Designing a helical minibinder against Kocuria FliJ

A tyrosine stands out from an alanine-rich helical surface of the flagellar protein FliJ from Kocuria, with two leucines and a scattering of charges nearby. This is the site for our 94-residue minibinder. Nothing here was measured experimentally; both the structures and the effects on binding are computed predictions.

The target, possibly one domain of the full protein: MSAQQKMNDVLLEWDGTTRTYRREVEEAGRAKAEYERDRARFIVKARAGNDRMSQAQAETEAAADDDVYASRLAMLAAEAKAESTRQRLYLMRAKSDALRTERVDERESNRLYADHPAGS

The starting binder: MSEEEEIFELDEEDEEEIDELVDKGEKVIKKSGMPPLSPEKIKKVLREIFKDFLSSDIPPEEALIILRAVLKEENKYVKEVAEKYKKEEEEEEE

The two are predicted to dock like this:
Amino acid sequence: MSAQQKMNDVLLEWDGTTRTYRREVEEAGRAKAEYERDRARFIVKARAGNDRMSQAQAETEAAADDDVYASRLAMLAAEAKAESTRQRLYLMRAKSDALRTERVDERESNRLYADHPAGS
Amino acid sequence: MSEEEEIFELDEEDEEEIDELVDKGEKVIKKSGMPPLSPEKIKKVLREIFKDFLSSDIPPEEALIILRAVLKEENKYVKEVAEKYKKEEEEEEE
Repeated sequence: MSAQQKMNDVLLEWDGTTRTYRREVEEAGRAKAEYERDRARFIVKARAGNDRMSQAQAETEAAADDDVYASRLAMLAAEAKAESTRQRLYLMRAKSDALRTERVDERESNRLYADHPAGS
Repeated sequence: MSEEEEIFELDEEDEEEIDELVDKGEKVIKKSGMPPLSPEKIKKVLREIFKDFLSSDIPPEEALIILRAVLKEENKYVKEVAEKYKKEEEEEEE
């Protein structure tokens, strides 16, 4: 398989992976917004039901609430999924750079040998 | 019996690892004097996340690594928040 064909394959996969990454970043943003809303709603409810509860106490109880804890897990998971795809994009860039260097070395080697005639 | 779920469900060792991580989080919360988590609800959420990872072409081994990291980060967060509250409670008593 030529360096040109390998590069074409990487560019196709790269395009698809970029679109997936964008979607996953959007999903992570939505999951974050849902977590922030669930947390805020819990804190407001907790303090409305107990006027002696400090903000710090309400925040601690929110972190331990099943629904808020679950929302935060979902947010972290969505962010990790996007990061996994981002790391795959970095590998594709590294592969593209390696293939580009291979093509440059092939061109330079050909030029070098053509420019050094036998015997001078 | 569902063929749509295939073989991407957790095996017994992986299920036990997830159970241990959930139990660790519950212990952190209990030490802080708060009501315990519902382990069954959290496990259900984790299974849904795992299924989503597999449907997104994440290999099962990588998906488990991500789940472990996510649970550790969540447990760290809960511990940090509980420590902050304990400090503020001490300041209020002074």

The binder's second and third helices lie along target Y69, L73, L76 and A77, while its first helix and the following loop reach target T60 and A64. Salt bridges join binder K41, D52 and E74 to target D67, K81 and R72, respectively. Each design makes several swaps in the binder and is compared with the parent, the best sequence up to that point.

With S38R/F53H/E62Q/V81T, the modelled interface deteriorates sharply. In the parent, loop residue S38 makes a backbone hydrogen bond to target D66, and F53 in helix 2 covers target A77 and K81. In helix 3, E62 hydrogen-bonds to target S84 and V81 rests on target T60 and A63. Two nonpolar contact residues become more polar, which may hurt, but no reliable bound arrangement emerges to show what happens.

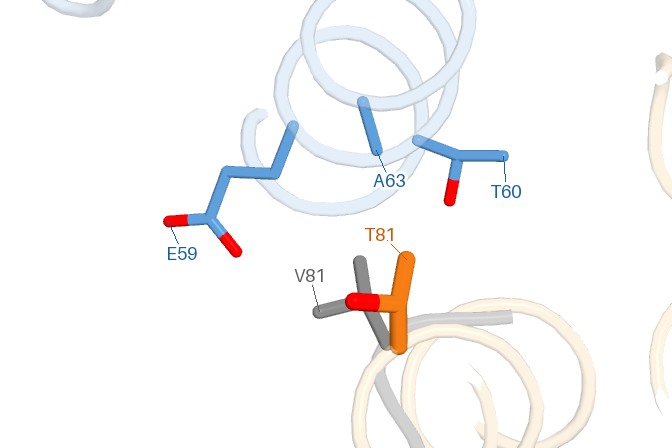
V81T near target E59, T60 and A63, with the old side chain gray, the new one orange and target residues blue. Throughout, dashed lines are the polar contacts of just the one model drawn; only those that persist from model to model count as bonds in the text.

I49L/I66F/E73Q decreases predicted affinity. L49 in helix 2 spreads from target A77 onto L73 and A74. In helix 3, F66 settles on target A80 and S84, which isoleucine only grazed, and Q73 keeps the contact with target L76. Although binder Y77 leaves target A63, the contacts do not readily explain the loss.

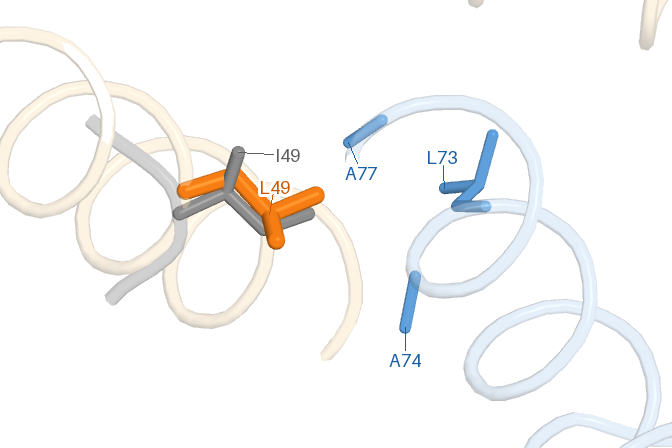
I49L beside target L73, A74 and A77.

L37W/V70I/N75V brings a large predicted loss. The loop tryptophan meets target Y69, as leucine did. In helix 3, I70 shifts from target L73 and L76 to L76 and A77, and V75 cannot make the asparagine's hydrogen bond to target Y69. Binder L71 and E73 also let go of the target leucines, so the extra bulk may be unseating this helix.

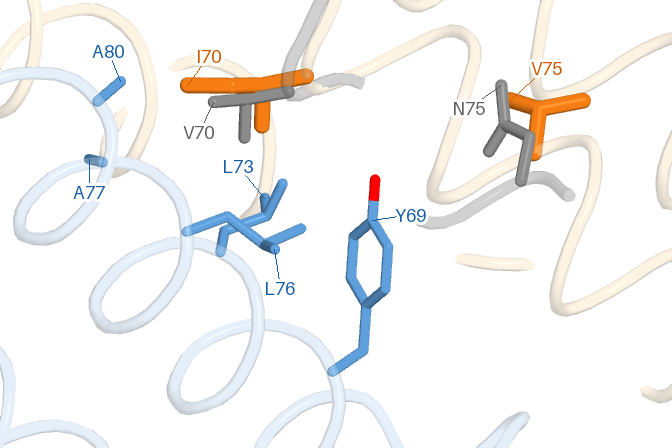
V70I and N75V with target Y69, L73, L76, A77 and A80.

For I29R/L37V/Y85N, predicted affinity increases. Where I29 in helix 1 touched target A64, arginine reaches target Y69 and donates a hydrogen bond to the A63 backbone. The smaller V37 in the loop touches target A64 as well as Y69. N85 in helix 3 gives up target T60, stays against A56 and Q57, and hydrogen-bonds to the Q57 backbone. Where target side chains are small, backbone bonding may be a useful way to grip, though the swaps cannot be credited separately. This becomes the parent.

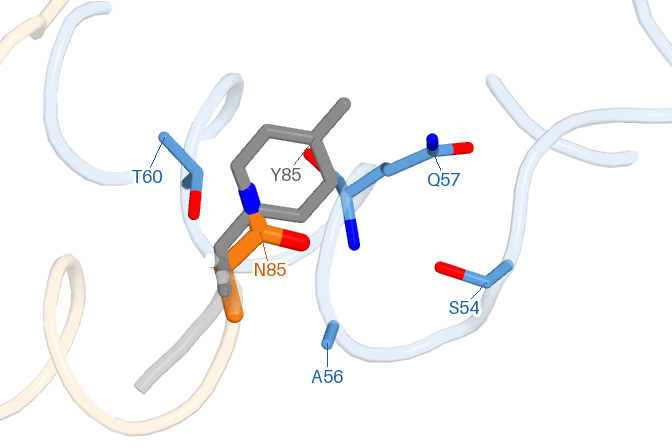
Y85N near target S54, A56, Q57 and T60.

S38G/Y77R/V81F/E88A is expected to be a weaker binder. The loop glycine preserves the backbone bond to target D66. In helix 3, F81 extends from target T60 to E59 and A63, while A88 loses target A56. R77 forfeits the tyrosine's hydrogen bond to target Y35 and puts a positive charge beside target R72, a plausible source of repulsion. Binder K84 also loses its salt bridge to target E59.

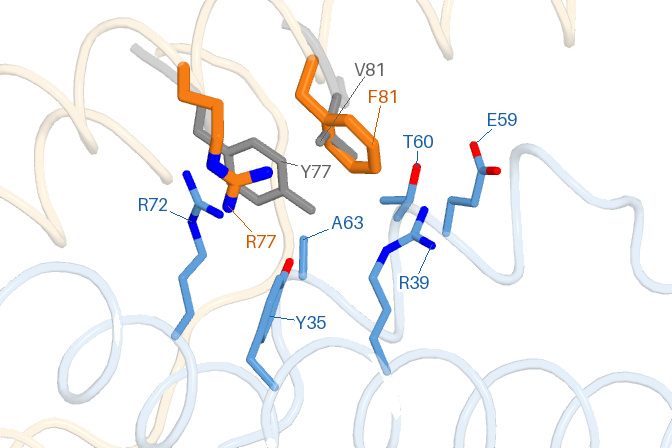
Y77R and V81F among target Y35, E59, T60, A63 and R72.

S56D/N85Y/E92L leaves predicted affinity about the same. D56 in helix 2 turns a hydrogen bond with target K81 into a salt bridge. In helix 3, Y85 keeps target A56 and Q57 but loses the backbone bond, and L92 drops a marginal contact with target S54. Either the effects cancel or these positions matter little, and the parent stays.

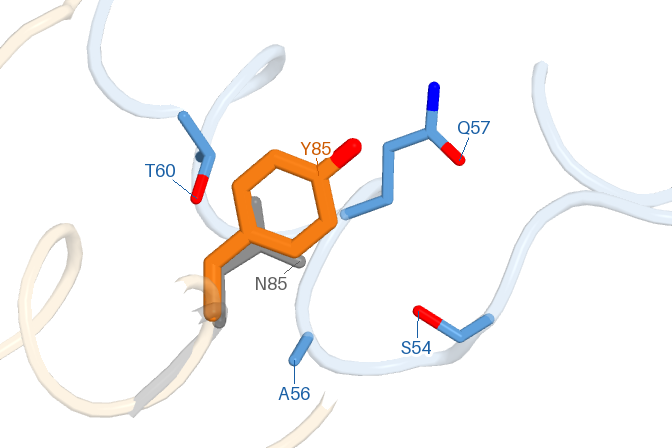
N85Y beside target A56, Q57 and T60.

Predicted affinity falls steeply with P35I/K41Y/E74K/N85Y. The parent has loop residue P35 on target A64, K41 in helix 2 paired with target D67, and N85 against target A56 and Q57. Its E74, in helix 3, lies across target Y69 and L73 while pairing with R72. The new complex is too uncertain to read, but removing one salt-bridging charge and reversing another is a likely cause.

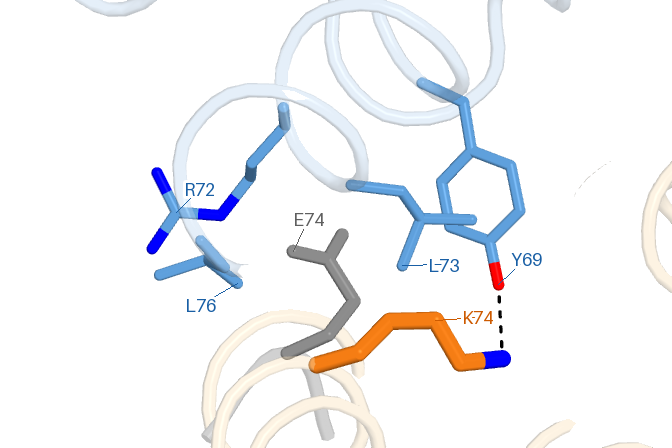
E74K with target Y69, R72, L73 and L76.

P35T/I42K/F53L/E74R also gives a large predicted loss. T35 in the loop and K42 in helix 2 lose their predecessors' contacts with target A64 and Y69. L53 merely brushes target A77, where phenylalanine covered both A77 and K81. R74 retains target Y69 but neither L73 nor the R72 salt bridge. Packing and charge pairing appear to suffer together.

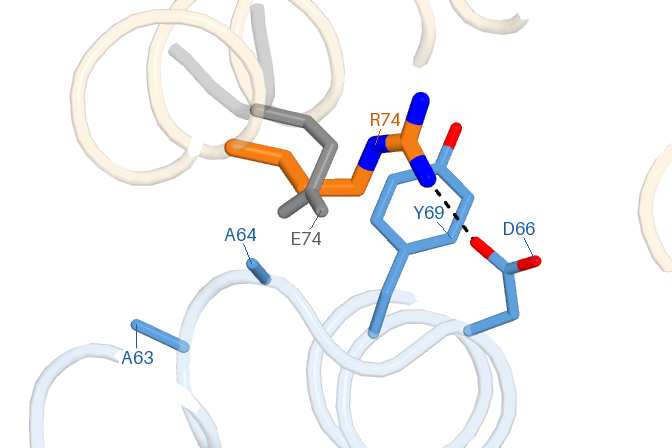
E74R near target A63, A64, D66 and Y69, with the old binder laid onto the new pose.

The modelled interface deteriorates markedly with I58V/E73D/E74H/V81I. V58, in the second loop, makes fuller contact with target K81, and I81 in helix 3 stays on target T60. H74 keeps target Y69 and L73 but offers R72 a hydrogen bond in place of a salt bridge, while binder D73 takes over the charge pairing. Moving the acid along by one residue seems a poor substitute, although binder N85 also loses target Q57.

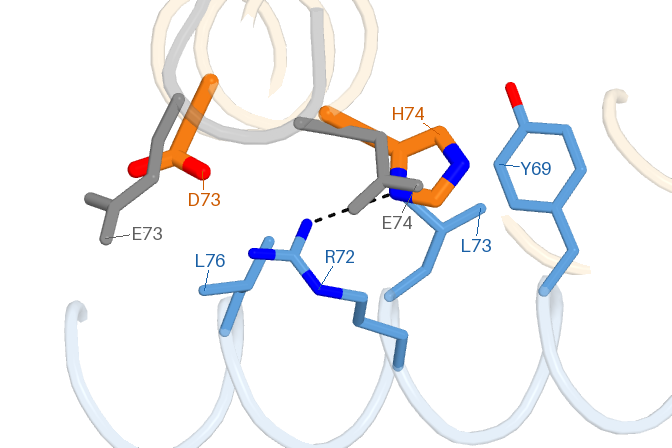
E74H and E73D facing target Y69, R72, L73 and L76.

R29I/L46Y/E74G is expected to be a much weaker binder. I29 keeps neither of the arginine's contacts, with target A63 and Y69. Y46 in helix 2 reaches target L73 better than leucine did, but G74 has no side chain to cover that patch or pair with target R72. Glycine may also destabilize helix 3.

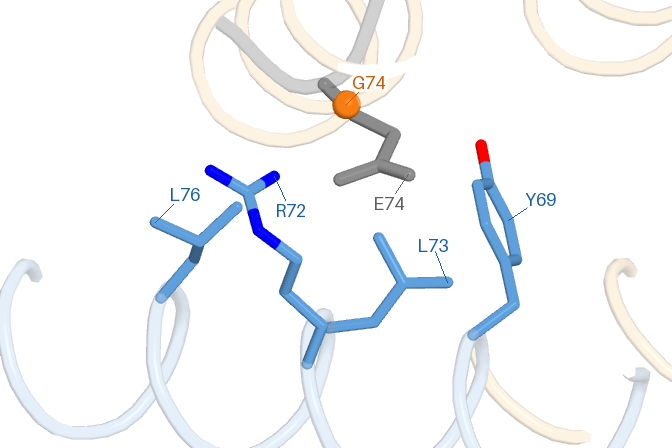
E74G opposite target Y69, R72, L73 and L76.

With I49A/E73I/Y77F, predicted affinity decreases. In helix 3, I73 makes fuller contact with target L76, and F77 stays against target R72 without the hydroxyl that bonded to Y35. A49 in helix 2 loses target L73 and scarcely reaches A77. A flat, alanine-rich surface probably needs the binder to supply the bulk, which alanine cannot.

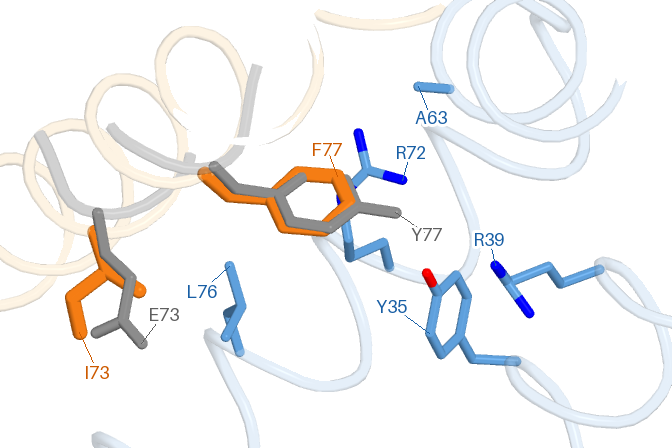
Y77F and E73I with target Y35, A63, R72 and L76.

A large predicted loss follows I58M/E73Q/E74R. M58 in the second loop trades a slight contact with target K81 for one with S84, and Q73 closes on target L76. R74 abandons target R72 and L73, hydrogen-bonding to Y69 and the A63 backbone. Binder R29 loses its hold on those same two residues, suggesting that the new arginine displaces an existing interaction.

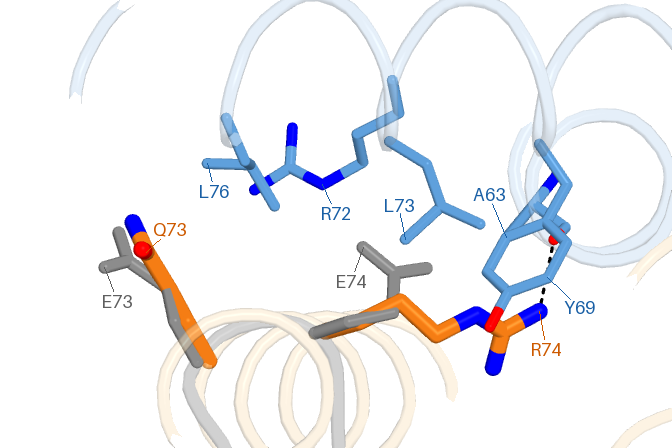
E74R and E73Q among target A63, Y69, R72, L73 and L76.

M34Q/E74D/E89M decreases predicted affinity greatly. Q34 in the loop only skims target T60, where methionine lay on T60 and A63, and M89 in helix 3 loses a hydrogen bond to target Q57. D74 keeps the salt bridge and packing and adds a hydrogen bond to target Y69, but binder R29 and N85 lose their bonds to the target backbone. The shorter acid may pull the binder out of position, or the other swaps may be responsible.

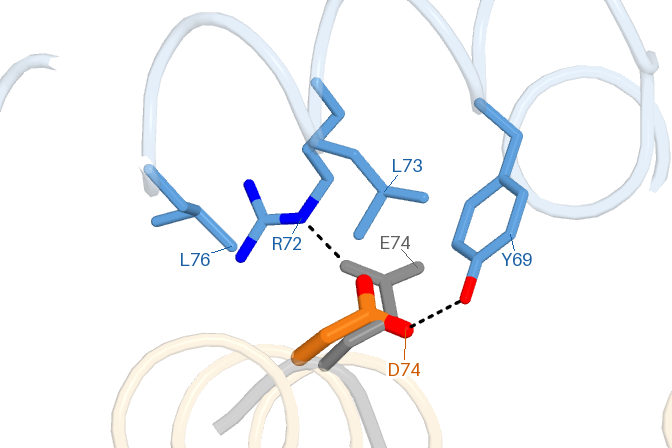
E74D with target Y69, R72, L73 and L76.

For K41R/V45I/L46I/S56W, all in helix 2, the modelled interface deteriorates badly. R41 keeps the salt bridge to target D67 but leaves D66, I45 stays on target A70, and I46 gains fuller contact with target L73. W56 replaces the hydrogen bond to target K81 with packing against T20, E24 and K81. Its large ring may suit this polar edge poorly, though the contacts hardly account for so large a loss.

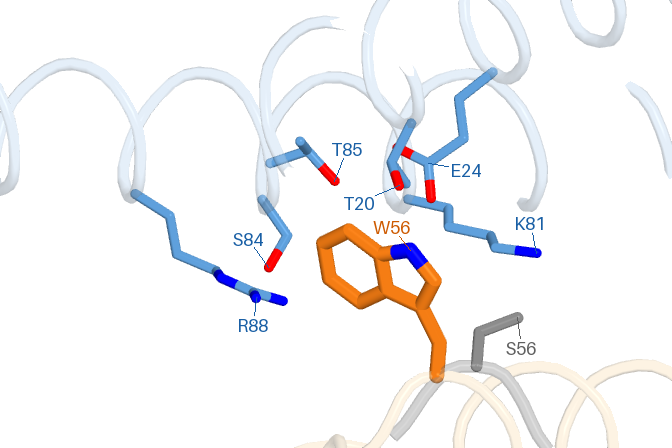
S56W near target T20, E24, K81 and S84.

E74R/E89L/E92V, all in helix 3, is expected to bind far more weakly. R74 still covers target Y69 and L73, but now faces R72 with a like charge and hydrogen-bonds to the A63 backbone, a bond binder R29 loses. L89 gives up the hydrogen bond to target Q57 and V92 the faint contact with target S54. Retained packing apparently cannot offset the lost polar partners.

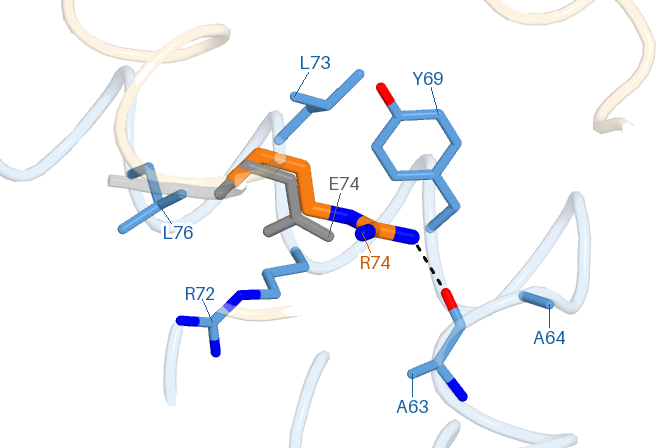
E74R beside target A63, Y69, R72 and L73.

With I42Q/F53Y/I66L/Y77F, the modelled interface improves. In helix 2, Q42 remains against target Y69, and Y53 keeps the ring on target A77 and K81 while its hydroxyl bonds to the A77 backbone. In helix 3, L66 fills in against target A80 and S84, which isoleucine hardly reached, and F77 exchanges the bond to target Y35 for contact with A63, staying on R72. Binder V45 gains target Y69 and L73, while S38 loses its bond to target D66. Closer packing and the new backbone bond plausibly contribute. Y77F also appeared in a weaker design, so its own effect is unresolved. This is the new parent.

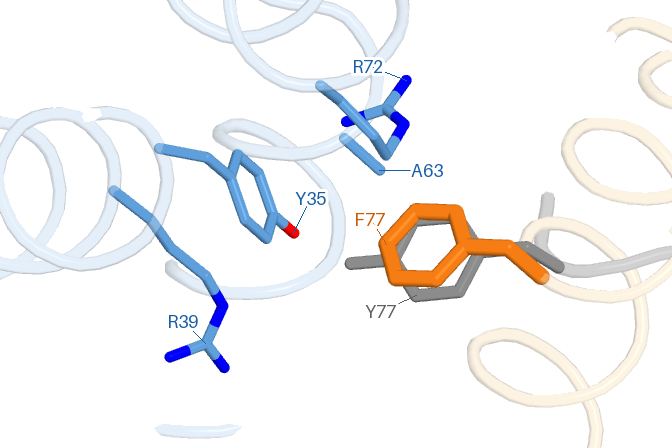
Y77F with target Y35, R39, A63 and R72.

I49P/D52S/Y53M/E74D produces a large predicted loss. In helix 2, P49 keeps target A77 but loses L73, S52 reduces the salt bridge with target K81 to a hydrogen bond, and M53 retains the packing without the bond to the target backbone. D74 still pairs with target R72 but leaves Y69. Proline is also likely to distort the helix.

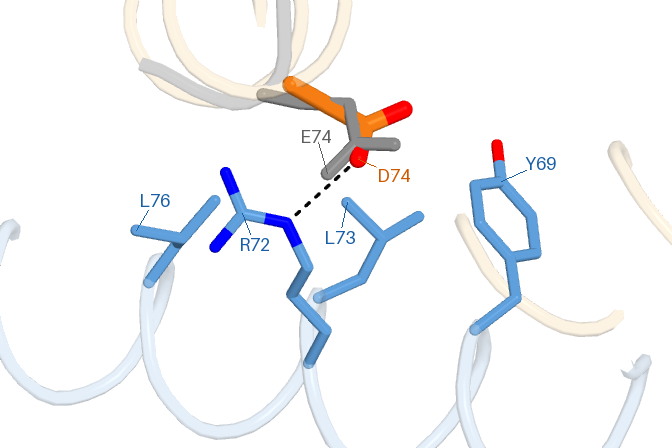
E74D near target Y69, R72, L73 and L76.

The modelled interface deteriorates severely with M34P/E62Q/E74I/E88Y. P34 in the loop leaves target T60 and only grazes A64. In helix 3, Q62 loses the hydrogen bond to target S84, and Y88 finds no lasting partner where glutamate brushed target A56. I74 touches target Y69, R72, L73 and L76 but cannot form a salt bridge, and the broader nonpolar contact does not seem to compensate.

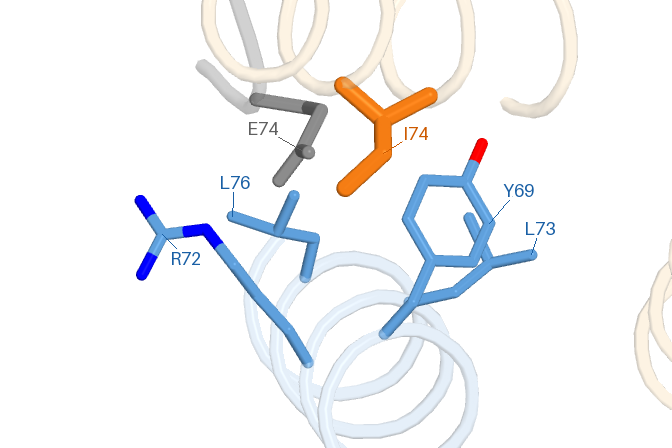
E74I against target Y69, R72, L73 and L76.

The best design overall carries I29R/L37V/Y85N together with I42Q/F53Y/I66L/Y77F. It is expected to be a stronger binder than the start, and its interface is modelled with confidence.

Its sequence: MSEEEEIFELDEEDEEEIDELVDKGEKVRKKSGMPPVSPEKQKKVLREIFKDYLSSDIPPEEALILLRAVLKEENKFVKEVAEKNKKEEEEEEE

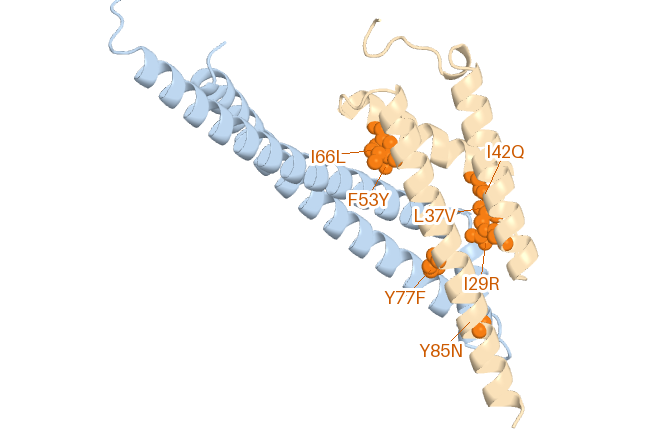
The whole final complex, with the target pale blue, the binder pale orange and side chains that differ from the start as orange spheres.

The predictions favor a binder that covers target Y69, L73, L76 and A77 with medium-sized nonpolar side chains, here V37, V45, I49 and V70, and extends to target A80 with L66. They favor glutamate at binder position 74, probably because it has both the length to lie across target Y69 and L73 and the charge to pair with R72. Every design replacing it shows a large predicted loss, even with aspartate, although other swaps always came along.

Around this center, the preferred model has aromatic rings at binder positions 53 and 77 and complementary charges, with binder K41, D52 and K84 facing target D67, K81 and E59. Binder R29, Y53 and N85 hydrogen-bond to the target backbone at alanines, though position 85 appears tolerant. The predictions argue against positive charge at binder positions 74 and 77, shrinking I49, losing the ring at 53, and placing glycine or proline within the contacting helices. Added bulk or hydrophobicity is no dependable route to a predicted gain, especially where it replaces a polar partner.